# Mutating a Nanobody Against a DUF4314 Domain-Containing Protein

Target, a DUF4314 domain-containing protein: MKQRIYIAYGSNMSKIQMARRCPDAVLAGTGRIRGYELLFKGSLTGCYATIEKKADAFVPVVFWRISSADERRLDAYEGFPRFYYKKEVEMETDDGTVCGLVYIMREDRRFGIPEDWYYQNMEQEYRKFGFDLSVLRAGLRHSRERMEGTRVRLIAMDDRQAPPRGTEGTVQFVDDAGTIHVQWDTGSSLGLVPGADEWEVIE

Starting nanobody (the binder), numbered sequentially along its chain: EVQLVESGGGLVQAGGSLRLFCAASGFSFSGDNMAWLRQAPGKRREWVALINMEGVPFYADSVKDRFTISRDNAKNTVSLQMNSLKPEDTAIYFCARRNRFIPRLWGQGTQVTVSS

A model of the two together, with the target as the first chain:
């Protein structure tokens, strides 16, 4: 039976979730991936964690020994190859450098704000493993900053004051609560609430 | 044809309990994350609870330890048990489907009113 090292930096750090997603998986330890930063990106269906190259940065990680069947389950869960691609990376561990498989979101995906439950899940895992929460917070902050100036089109907003479906606007900023403040071309300034509203990036 | 229908809302006194239900029709949600959100008068819609496809629940801080989300995939239902209700819990409660690859789906909502 061939086994691989799988490196998780998102929801798959959770032992409970991994036990159901990958029944053969065994927790093997923790480490860090240097030269990468944590970011939040996604699509119309939601925003999730990813990593991208960044000098002098690192991402704390959990790693697992997985079966070939588990890797096929992860491929489906991650939407490989269309959403996430696979790559072997080196990580630092207490026992030295270890190579492992990581899923990375395609870099052309838009920056976004994860739903509160997803971020809460990551916070809980960071606390459980004793990871530096400043890395998680910086990832969210950098992703929020990268949204400024983005052109968006409204798809759905369940609010009586909503601009018409299809209205375009420009992201002004993202506040501490995660609300995306938009200057709509119609003159409205009603914000987008991740998880409740739907929009698409048009530039 | 694809719908989420909420039920179980009503009027209840502070400190009381209420159980909301959400039934799916036209699809099976066994592969979906299912959520409850709420919108109070004059307020923005906010997340209340989510149960993922693996059955792991997550809660907003304001309802933690008072509310319990659960799912029954065989019946295509998700429920929200609400205990120790407060006037601040008064809102329209919406059931929602979350999936990484499929667009979001919302119910029409059910009113919960908590009197003091």
């Amino acid at each position: 039976m061939k086994q691989r090292i799988y490196i998780a930096y998102g929801s798959n750090m959770s032992k409970i979730q991994m036990a159901r997603r990958c029944p053969d998986a065994v927790l093997a330890g923790t480490g860090r991936i240097r030269g990468y930063e944590l970011l939040f990106k996604g699509s119309l269906t939601g925003c999730y964690a990813t990593i991208e190259k960044k000098a002098d940065a690192f991402v704390p990680v959990v790693f697992w020994r997985i079966s070939s069947a588990d890797e096929r389950r992860l491929d489906a869960y991650e939407g490989f190859p269309r959403f996430y691609y696979k790559k072997e990376v080196e990580m630092e561990t207490d026992d030295g450098t270890v190579c492992g498989l990581v899923y990375i979101m395609r870099e052309d995906r838009r920056f976004g704000i994860p739903e509160d439950w997803y971020y809460q899940n990551m916070e809980q895992e960071y606390r459980k493993f004793g990871f530096d929460l400043s890395v998680l917070r910086a990832g969210l902050r950098h992703s929020r900053e990268r949204m400024e100036g983005t052109r968006v089109r409204l798809i759905a907003m369940d609010d009586r004051q909503a601009p018409p479906r299809g209205t375009e606007g420009t992201v002004q900023f993202v506040d501490d609560a995660g609300t995306i403040h938009v200057q709509w071309d119609t003159g409205s300034s009603l914000g987008l609430v991740p998880g409740a509203d739907e929009w698409e990036v048009i530039e | 044809e694809v719908q989420l229908v909420e039920s179980g809302g009503g009027l209840v006194q502070a400190g009381g309990s209420l159980r909301l239900f959400c039934a799916a029709s036209g699809f099976s949600f066994s592969g979906d994350n299912m959520a409850w959100l709420r919108q109070a008068p004059g307020k923005r819609r906010e997340w209340v609870a989510l149960i993922n496809m693996e059955g792991v629940p997550f809660y907003a801080d304001s309802v933690k330890d008072r509310f319990t989300i659960s799912r029954d995939n065989a019946k295509n239902t998700v429920s929200l048990q609400m205990n120790s209700l407060k006037p601040e819990d008064t809102a329209i409660y919406f059931c929602a489907r979350r999936n990484r690859f499929i667009p979001r789906l919302w119910g029409q909502g059910t009113q919960v009113t908590v009197s003091s």

All structures and binding effects described here are inferred by computation rather than observed.

Round 1. L50Y+R100W changes the starting design. Leu50 in CDR2 rests on the target's Trp117. Arg100 in CDR3 forms a salt bridge with target Glu78, lies against Tyr48 and Tyr77, and hydrogen-bonds to Thr45 and the Tyr77 backbone. Modeling suggests that the binder loses much of its affinity, so the starting design remains the current lead. No reliable bound pose emerges. Tryptophan cannot reproduce the charge pairing, and tyrosine may crowd Trp117, so either mutation could be responsible.

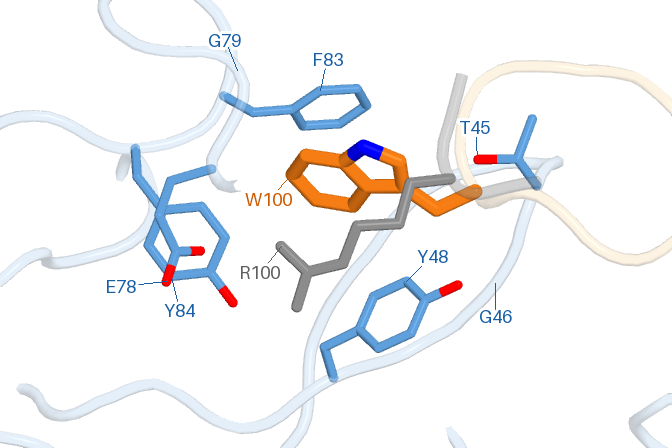
R100W laid onto the starting pose near target Tyr48, Glu78 and Phe83, with the old side chain gray, the new one orange and target residues blue. Dashes in these pictures mark polar contacts in a single prediction; only those that persist from model to model count as bonds in the text.

Round 2. I102P+R104Y alters CDR3, where Ile102 grazes the target's Thr45, and Arg104 pairs with its Glu115 and leans on Glu198. The pair is a large predicted loss for binding and is dropped. Tyr104 offers Glu115 only a hydrogen bond, while Pro102 brushes target Leu44 and Thr45. The binder's Glu54, Arg98 and Phe101 each lose some packing, suggesting that the lost charge or the rigid proline unsettles the wider interface.

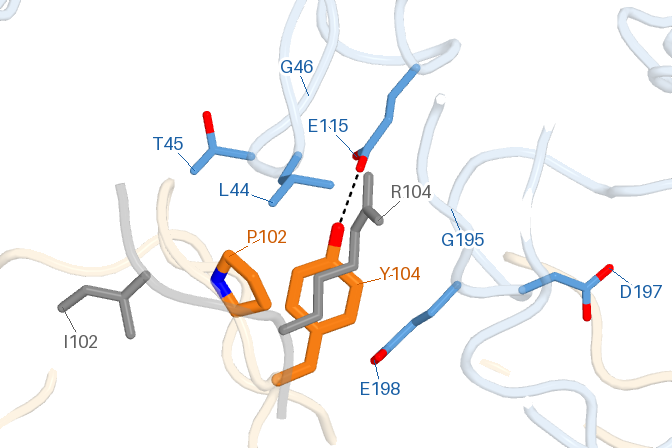
I102P+R104Y with target Leu44, Thr45, Glu115 and Glu198.

Round 3. N99K+R104M replaces Asn99, a CDR3 residue at the edge of target Thr45, and again Arg104, the partner of Glu115. With both applied, binding is presumably maintained, and the current lead stays. Lys99 finds no steady partner, and Met104 only skims target Gly195 and Glu198. The binder's Glu54 and Arg98 lose hydrogen bonds, but Glu54 and Phe58 gain packing. The salt bridge at 104 thus appears dispensable here, perhaps because of that packing or because lysine preserves the loop's net charge.

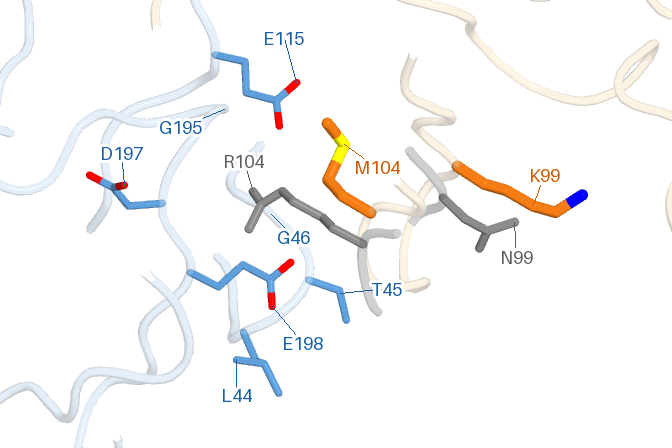
N99K+R104M with target Thr45, Glu115, Gly195 and Glu198.

Round 4. G55Q+F58Y falls in CDR2, where Gly55 lies just within reach of the target's Arg20 and Phe58 packs against its Trp117 and Asn121. In a word, the prediction is worse, and neither mutation is kept. Gln55 adds little contact. Tyr58 retains the packing and hydrogen-bonds to target Gln17, while binder Arg100 gains a bond to Tyr77 and Arg44 loses one to the Gly191 backbone. These exchanges do not clearly explain the decline.

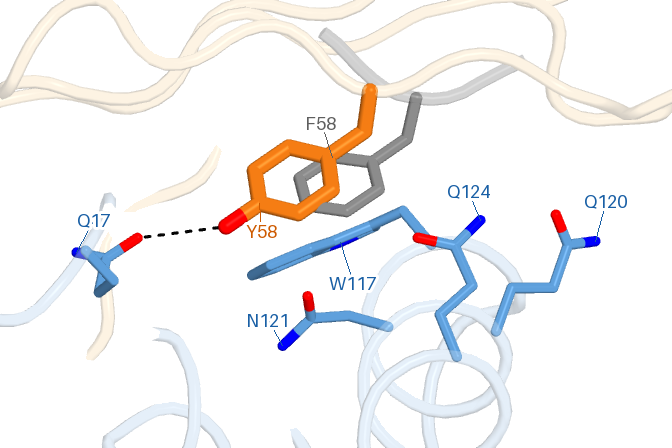
F58Y with target Gln17, Trp117 and Asn121.

Round 5. N52D+R100V changes Asn52 in CDR2, which hydrogen-bonds to the target's Gln17, and Arg100, which reaches its Glu78. The pair renders the binder far less potent in the prediction and is discarded. No trustworthy complex is found. Valine is too short and nonpolar to do arginine's work, a plausible cause, although the new charge at 52 may contribute.

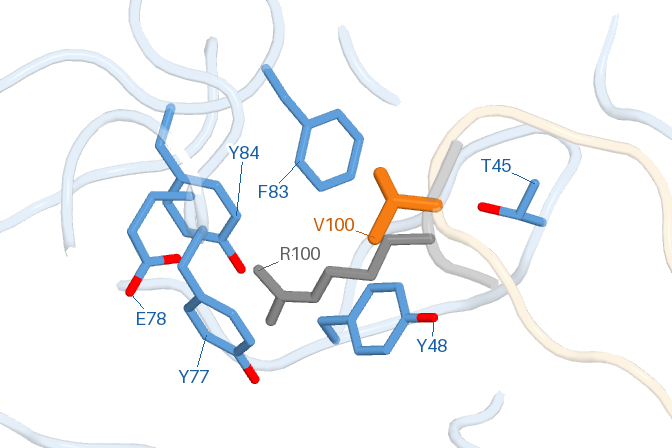
R100V with target Tyr48, Tyr77 and Glu78.

Round 6. P103R replaces a CDR3 proline that has only glancing contact with the target's Thr45. Modeling suggests that the binder gains affinity, and this variant becomes the current lead. Arg103 forms a salt bridge with target Glu198, although binder Arg100 gives up its bond to the Tyr77 backbone. This single mutation probably succeeds by adding positive charge beside an acidic patch, and removing proline may also relax the loop.

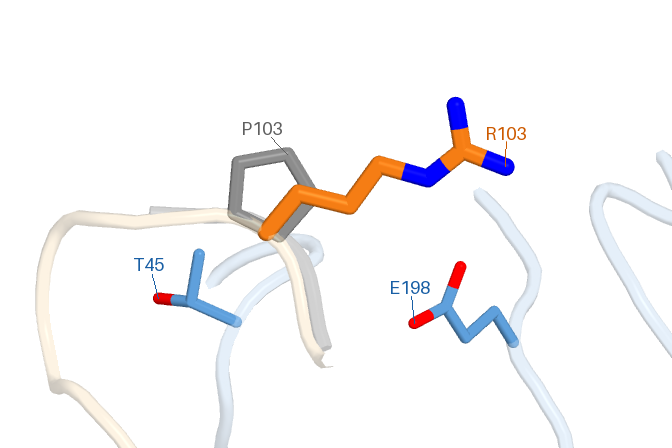
P103R with target Thr45 and Glu198.

Round 7. F101W+I102N acts on CDR3. In the current lead, Phe101 sits against the target's Tyr77, Glu78, Gly79 and Phe83, and Ile102 grazes Thr45. The pair is a predicted loss for binding and is set aside. Trp101 no longer packs on Tyr77, and Asn102 remains peripheral. Gains elsewhere, including binder Leu37 against target Ala196 and Arg44 against Leu190, do not compensate. The larger ring may fit less well, but the asparagine's effect cannot be separated.

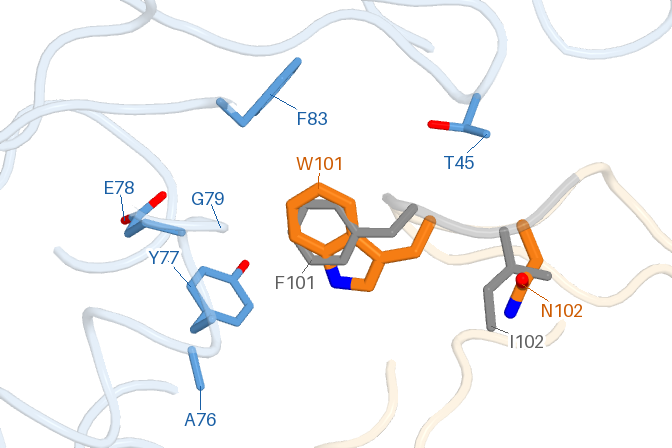
F101W+I102N with target Thr45, Tyr77, Gly79 and Phe83.

Round 8. F58Y now appears alone, adding a hydroxyl to the ring that lies on the target's Trp117 and Asn121. With it applied, binding is presumably reduced, so Phe58 stays. Tyr58 keeps its packing and hydrogen-bonds to target Gln17 and Asn121, and binder Gln39 gains a bond to the Asp158 backbone. The contacts alone do not explain the result. Stripping water from the hydroxyl may cost more than its bonds repay, which would also fit round 4.

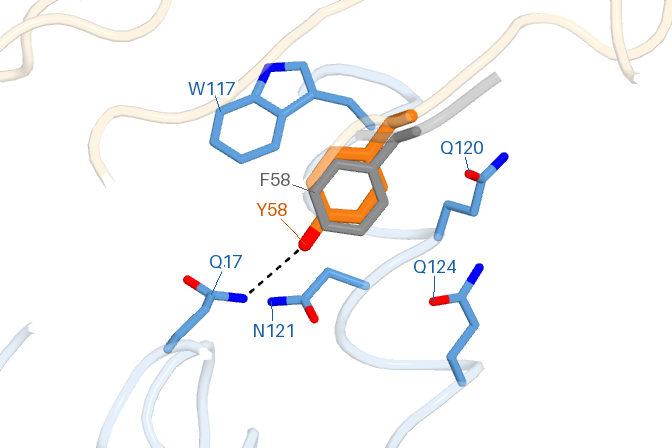
F58Y with target Gln17, Trp117, Gln120 and Asn121.

Round 9. E54R+F101W changes both ends of the loop surface. Glu54 in CDR2 lies against the target's Arg20 and forms a salt bridge with Arg21, while Phe101 covers the patch around Gly79. The modeled verdict is much worse, and the current lead stands. The variant has no dependable pose. Since Trp101 still allows one in round 7, suspicion falls on Arg54, which would bring positive charge up to the target's arginines.

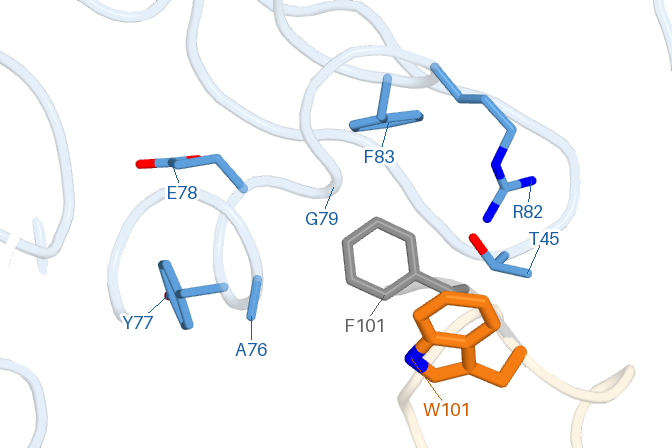
F101W laid onto the current lead's pose near target Tyr77, Gly79 and Phe83.

Round 10. Y59F removes the hydroxyl from a CDR2 residue whose backbone hydrogen-bonds to the target's Gln120. It leaves the binder neither more nor less potent in the prediction and is not adopted. Phe59 makes the same bond, as is reasonable for a main-chain interaction that does not use the hydroxyl.

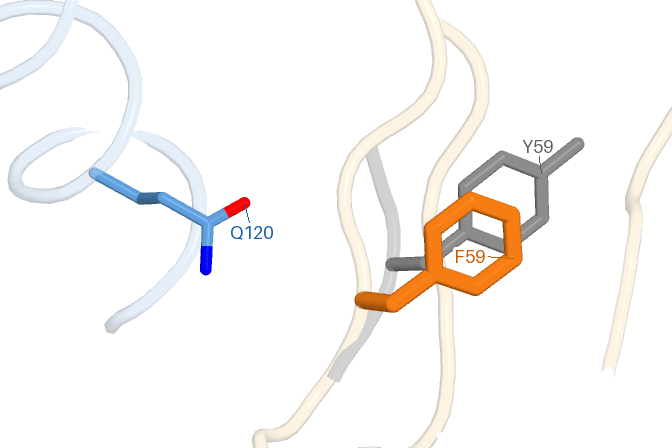
Y59F with target Gln120.

Round 11. E54S+R103Q replaces Glu54, paired with the target's Arg21, and Arg103, paired with its Glu198. Modeling suggests a steep loss of affinity, and the variant is dropped. It settles into no credible pose. Both replacements are polar but uncharged, so the missing charge attraction is a likely cause, though each mutation's share is unknown.

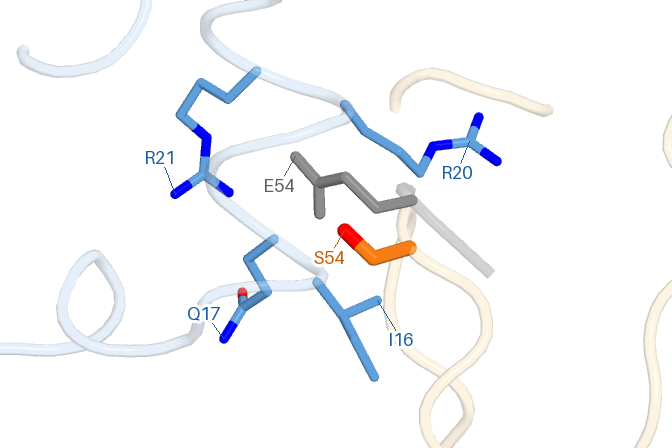
E54S with target Gln17, Arg20 and Arg21.

Round 12. E54D+I102V shortens both Glu54, beside the target's Arg20 and Arg21, and Ile102, at the fringe of its Thr45. The pair is predicted to be binding-neutral and is not carried forward. Asp54 preserves the salt bridge with Arg21, packs against Gln17 and Arg20, and bonds to Arg20 through its backbone. Val102 stays marginal. Together with rounds 9 and 11, this suggests that charge matters more than length at position 54.

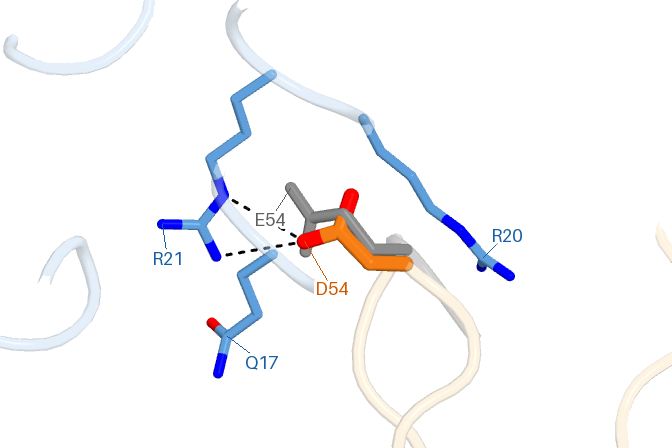
E54D with target Gln17, Arg20 and Arg21.

Round 13. N52T+G55D changes Asn52, hydrogen-bonded to the target's Gln17, and Gly55, on the margin of its Arg20. With both applied, binding is presumably enhanced, and they join P103R in the current lead. Thr52 only brushes Gln17 and Trp117, and Asp55 only brushes Arg20, so no new direct bond accounts for the gain. Aspartate may feel a longer-range attraction to the target's arginines, or threonine may help shape CDR2.

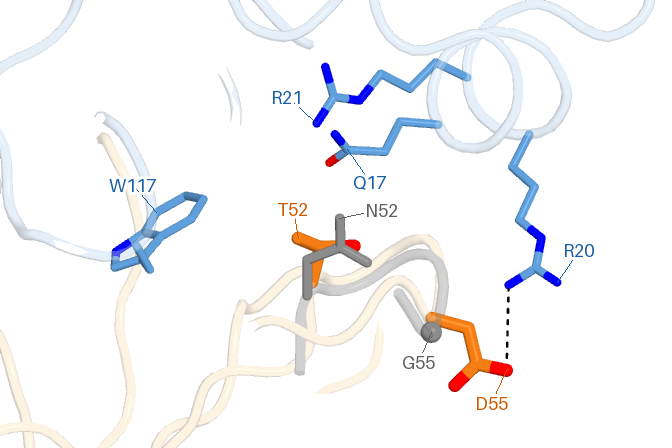
N52T+G55D with target Gln17, Arg20, Arg21 and Trp117.

Round 14. T52N+R103P restores two starting residues. In the current lead, Thr52 lightly touches the target's Gln17 and Trp117, and Arg103 now only skims Thr45 and Glu198. The prediction, in a word, is worse, so Thr52 and Arg103 remain. Asn52 does not recover its hydrogen bond, Pro103 merely grazes Thr45, and binder Val56 loses its packing on Gln17. Losing Arg103 could explain the decline, given round 6, so the value of Thr52 itself remains unsettled.

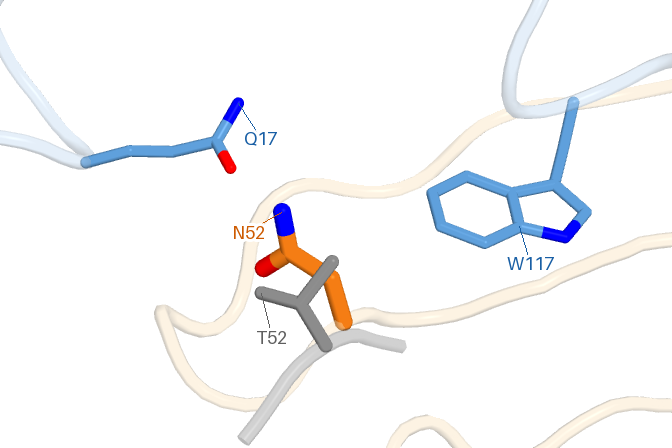
T52N with target Gln17 and Trp117.

Round 15. M53F+N99H replaces Met53 in CDR2, which has no lasting target contact, and Asn99 in CDR3, which grazes the target's Thr45. The pair renders the binder more potent in the prediction, and both enter the current lead. Phe53 lightly touches target Arg20, Arg21 and Tyr77, and His99 does the same to Thr45 and Tyr48. Binder Arg100 gains a hydrogen bond to Tyr77, while Arg104 gains packing on Gly195 and a bond to the Asp197 backbone. The rings may steady neighboring contacts, though neither can be credited alone.

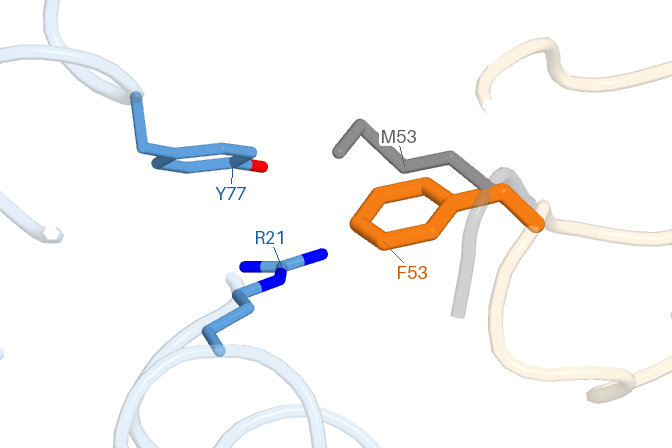
M53F with target Arg21 and Tyr77.

Round 16. F53Y+H99D revisits Phe53, near the target's Arg20, Arg21 and Tyr77, and His99, near its Thr45 and Tyr48. Modeling suggests that affinity falls sharply, and the current lead is retained. The new residues keep the same faint contacts, and binder Phe101 loses its packing on Glu78, a small change for so large an effect. Asp99 may be unfavorable in a loop that faces acidic target residues, or the hydroxyl at 53 may be poorly accommodated.

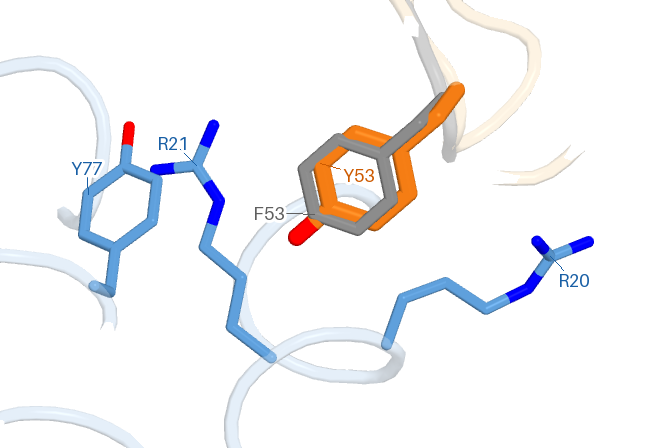
F53Y with target Arg20, Arg21 and Tyr77.

Round 17. T52P+R100F changes Thr52, close to the target's Gln17 and Trp117, and Arg100, which engages its Thr45, Tyr48, Tyr77 and Glu78. The pair is a major predicted loss for binding and is discarded. No convincing pose results. Phenylalanine could pack against tyrosines but cannot pair with Glu78, and proline may additionally distort CDR2.

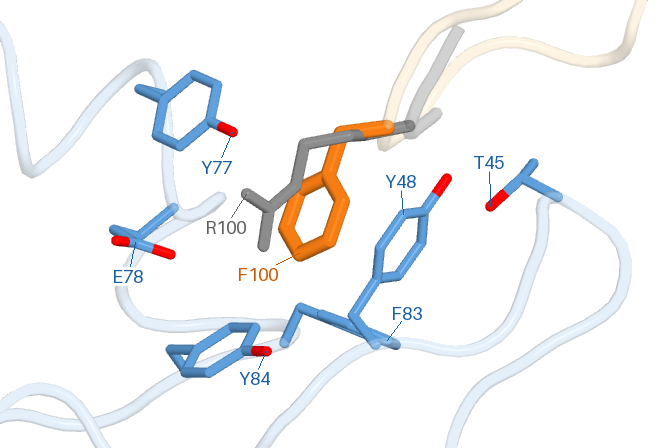
R100F with target Tyr48, Tyr77 and Glu78.

Round 18. R100L+R104E replaces Arg100, the partner of the target's Glu78, and Arg104, which pairs with its Glu115 and contacts Gly195, Asp197 and Glu198. With both applied, binding is presumably greatly reduced, and the current lead holds. The complex cannot be placed reliably. Leucine forfeits a salt bridge, and glutamate would face like charges, so both probably work against the fit.

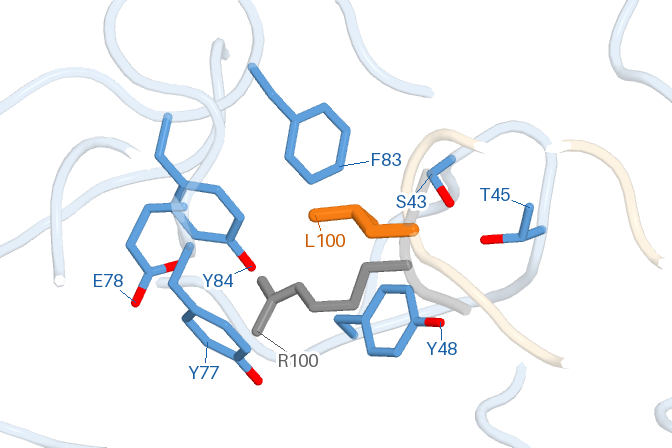
R100L with target Thr45, Tyr48, Tyr77 and Glu78.

The best design overall comes from round 15 and carries N52T+M53F+G55D+N99H+P103R. It is predicted to bind far better than the starting nanobody, with a confidently modeled interface.

Final sequence: EVQLVESGGGLVQAGGSLRLFCAASGFSFSGDNMAWLRQAPGKRREWVALITFEDVPFYADSVKDRFTISRDNAKNTVSLQMNSLKPEDTAIYFCARRHRFIRRLWGQGTQVTVSS

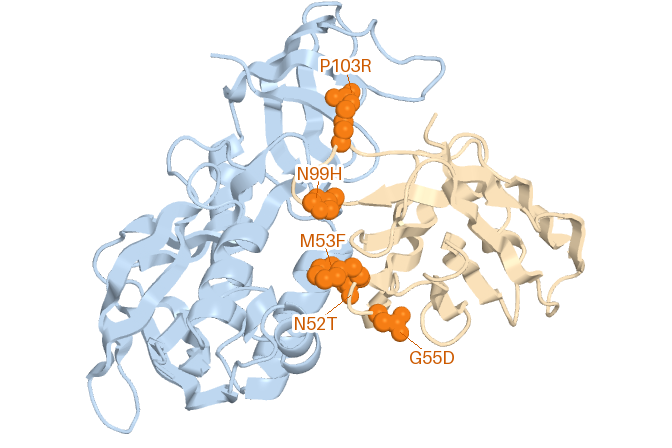
The final complex, with the target pale blue, the binder pale orange and the side chains that differ from the start as orange spheres.

The predictions favor a binder that matches the target's charged patches. CDR3 should be positive: Arg100 pairs with target Glu78 between contacts to Tyr48 and Tyr77, and Arg98 and Arg104 meet Glu115. Arginine at 103, near Glu198, is the only improvement shown by a single mutation. Every variant lacking Arg100 loses its pose, although each carries a second mutation, whereas methionine at 104 is tolerated alongside Lys99. In CDR2, position 54 favors glutamate or aspartate opposite target Arg21.

The modeled packing rests on binder Trp47, Leu50 and Phe58 around target Trp117, and on Phe101 against Gly79 and Phe83. Framework Arg44 and Arg45, never varied, pair with target Asp158, Asp159 and Asp197, and Trp106 covers Ala196. At the rim, Thr52 with Asp55 and Phe53 with His99 are favored as pairs despite their light contacts.

The predictions argue against replacing Arg100, removing the acid at 54, introducing acids into CDR3 or enlarging Phe101, all on the evidence of paired mutations. They argue directly against tyrosine at 58, where extra hydrogen bonds come with weaker predicted binding.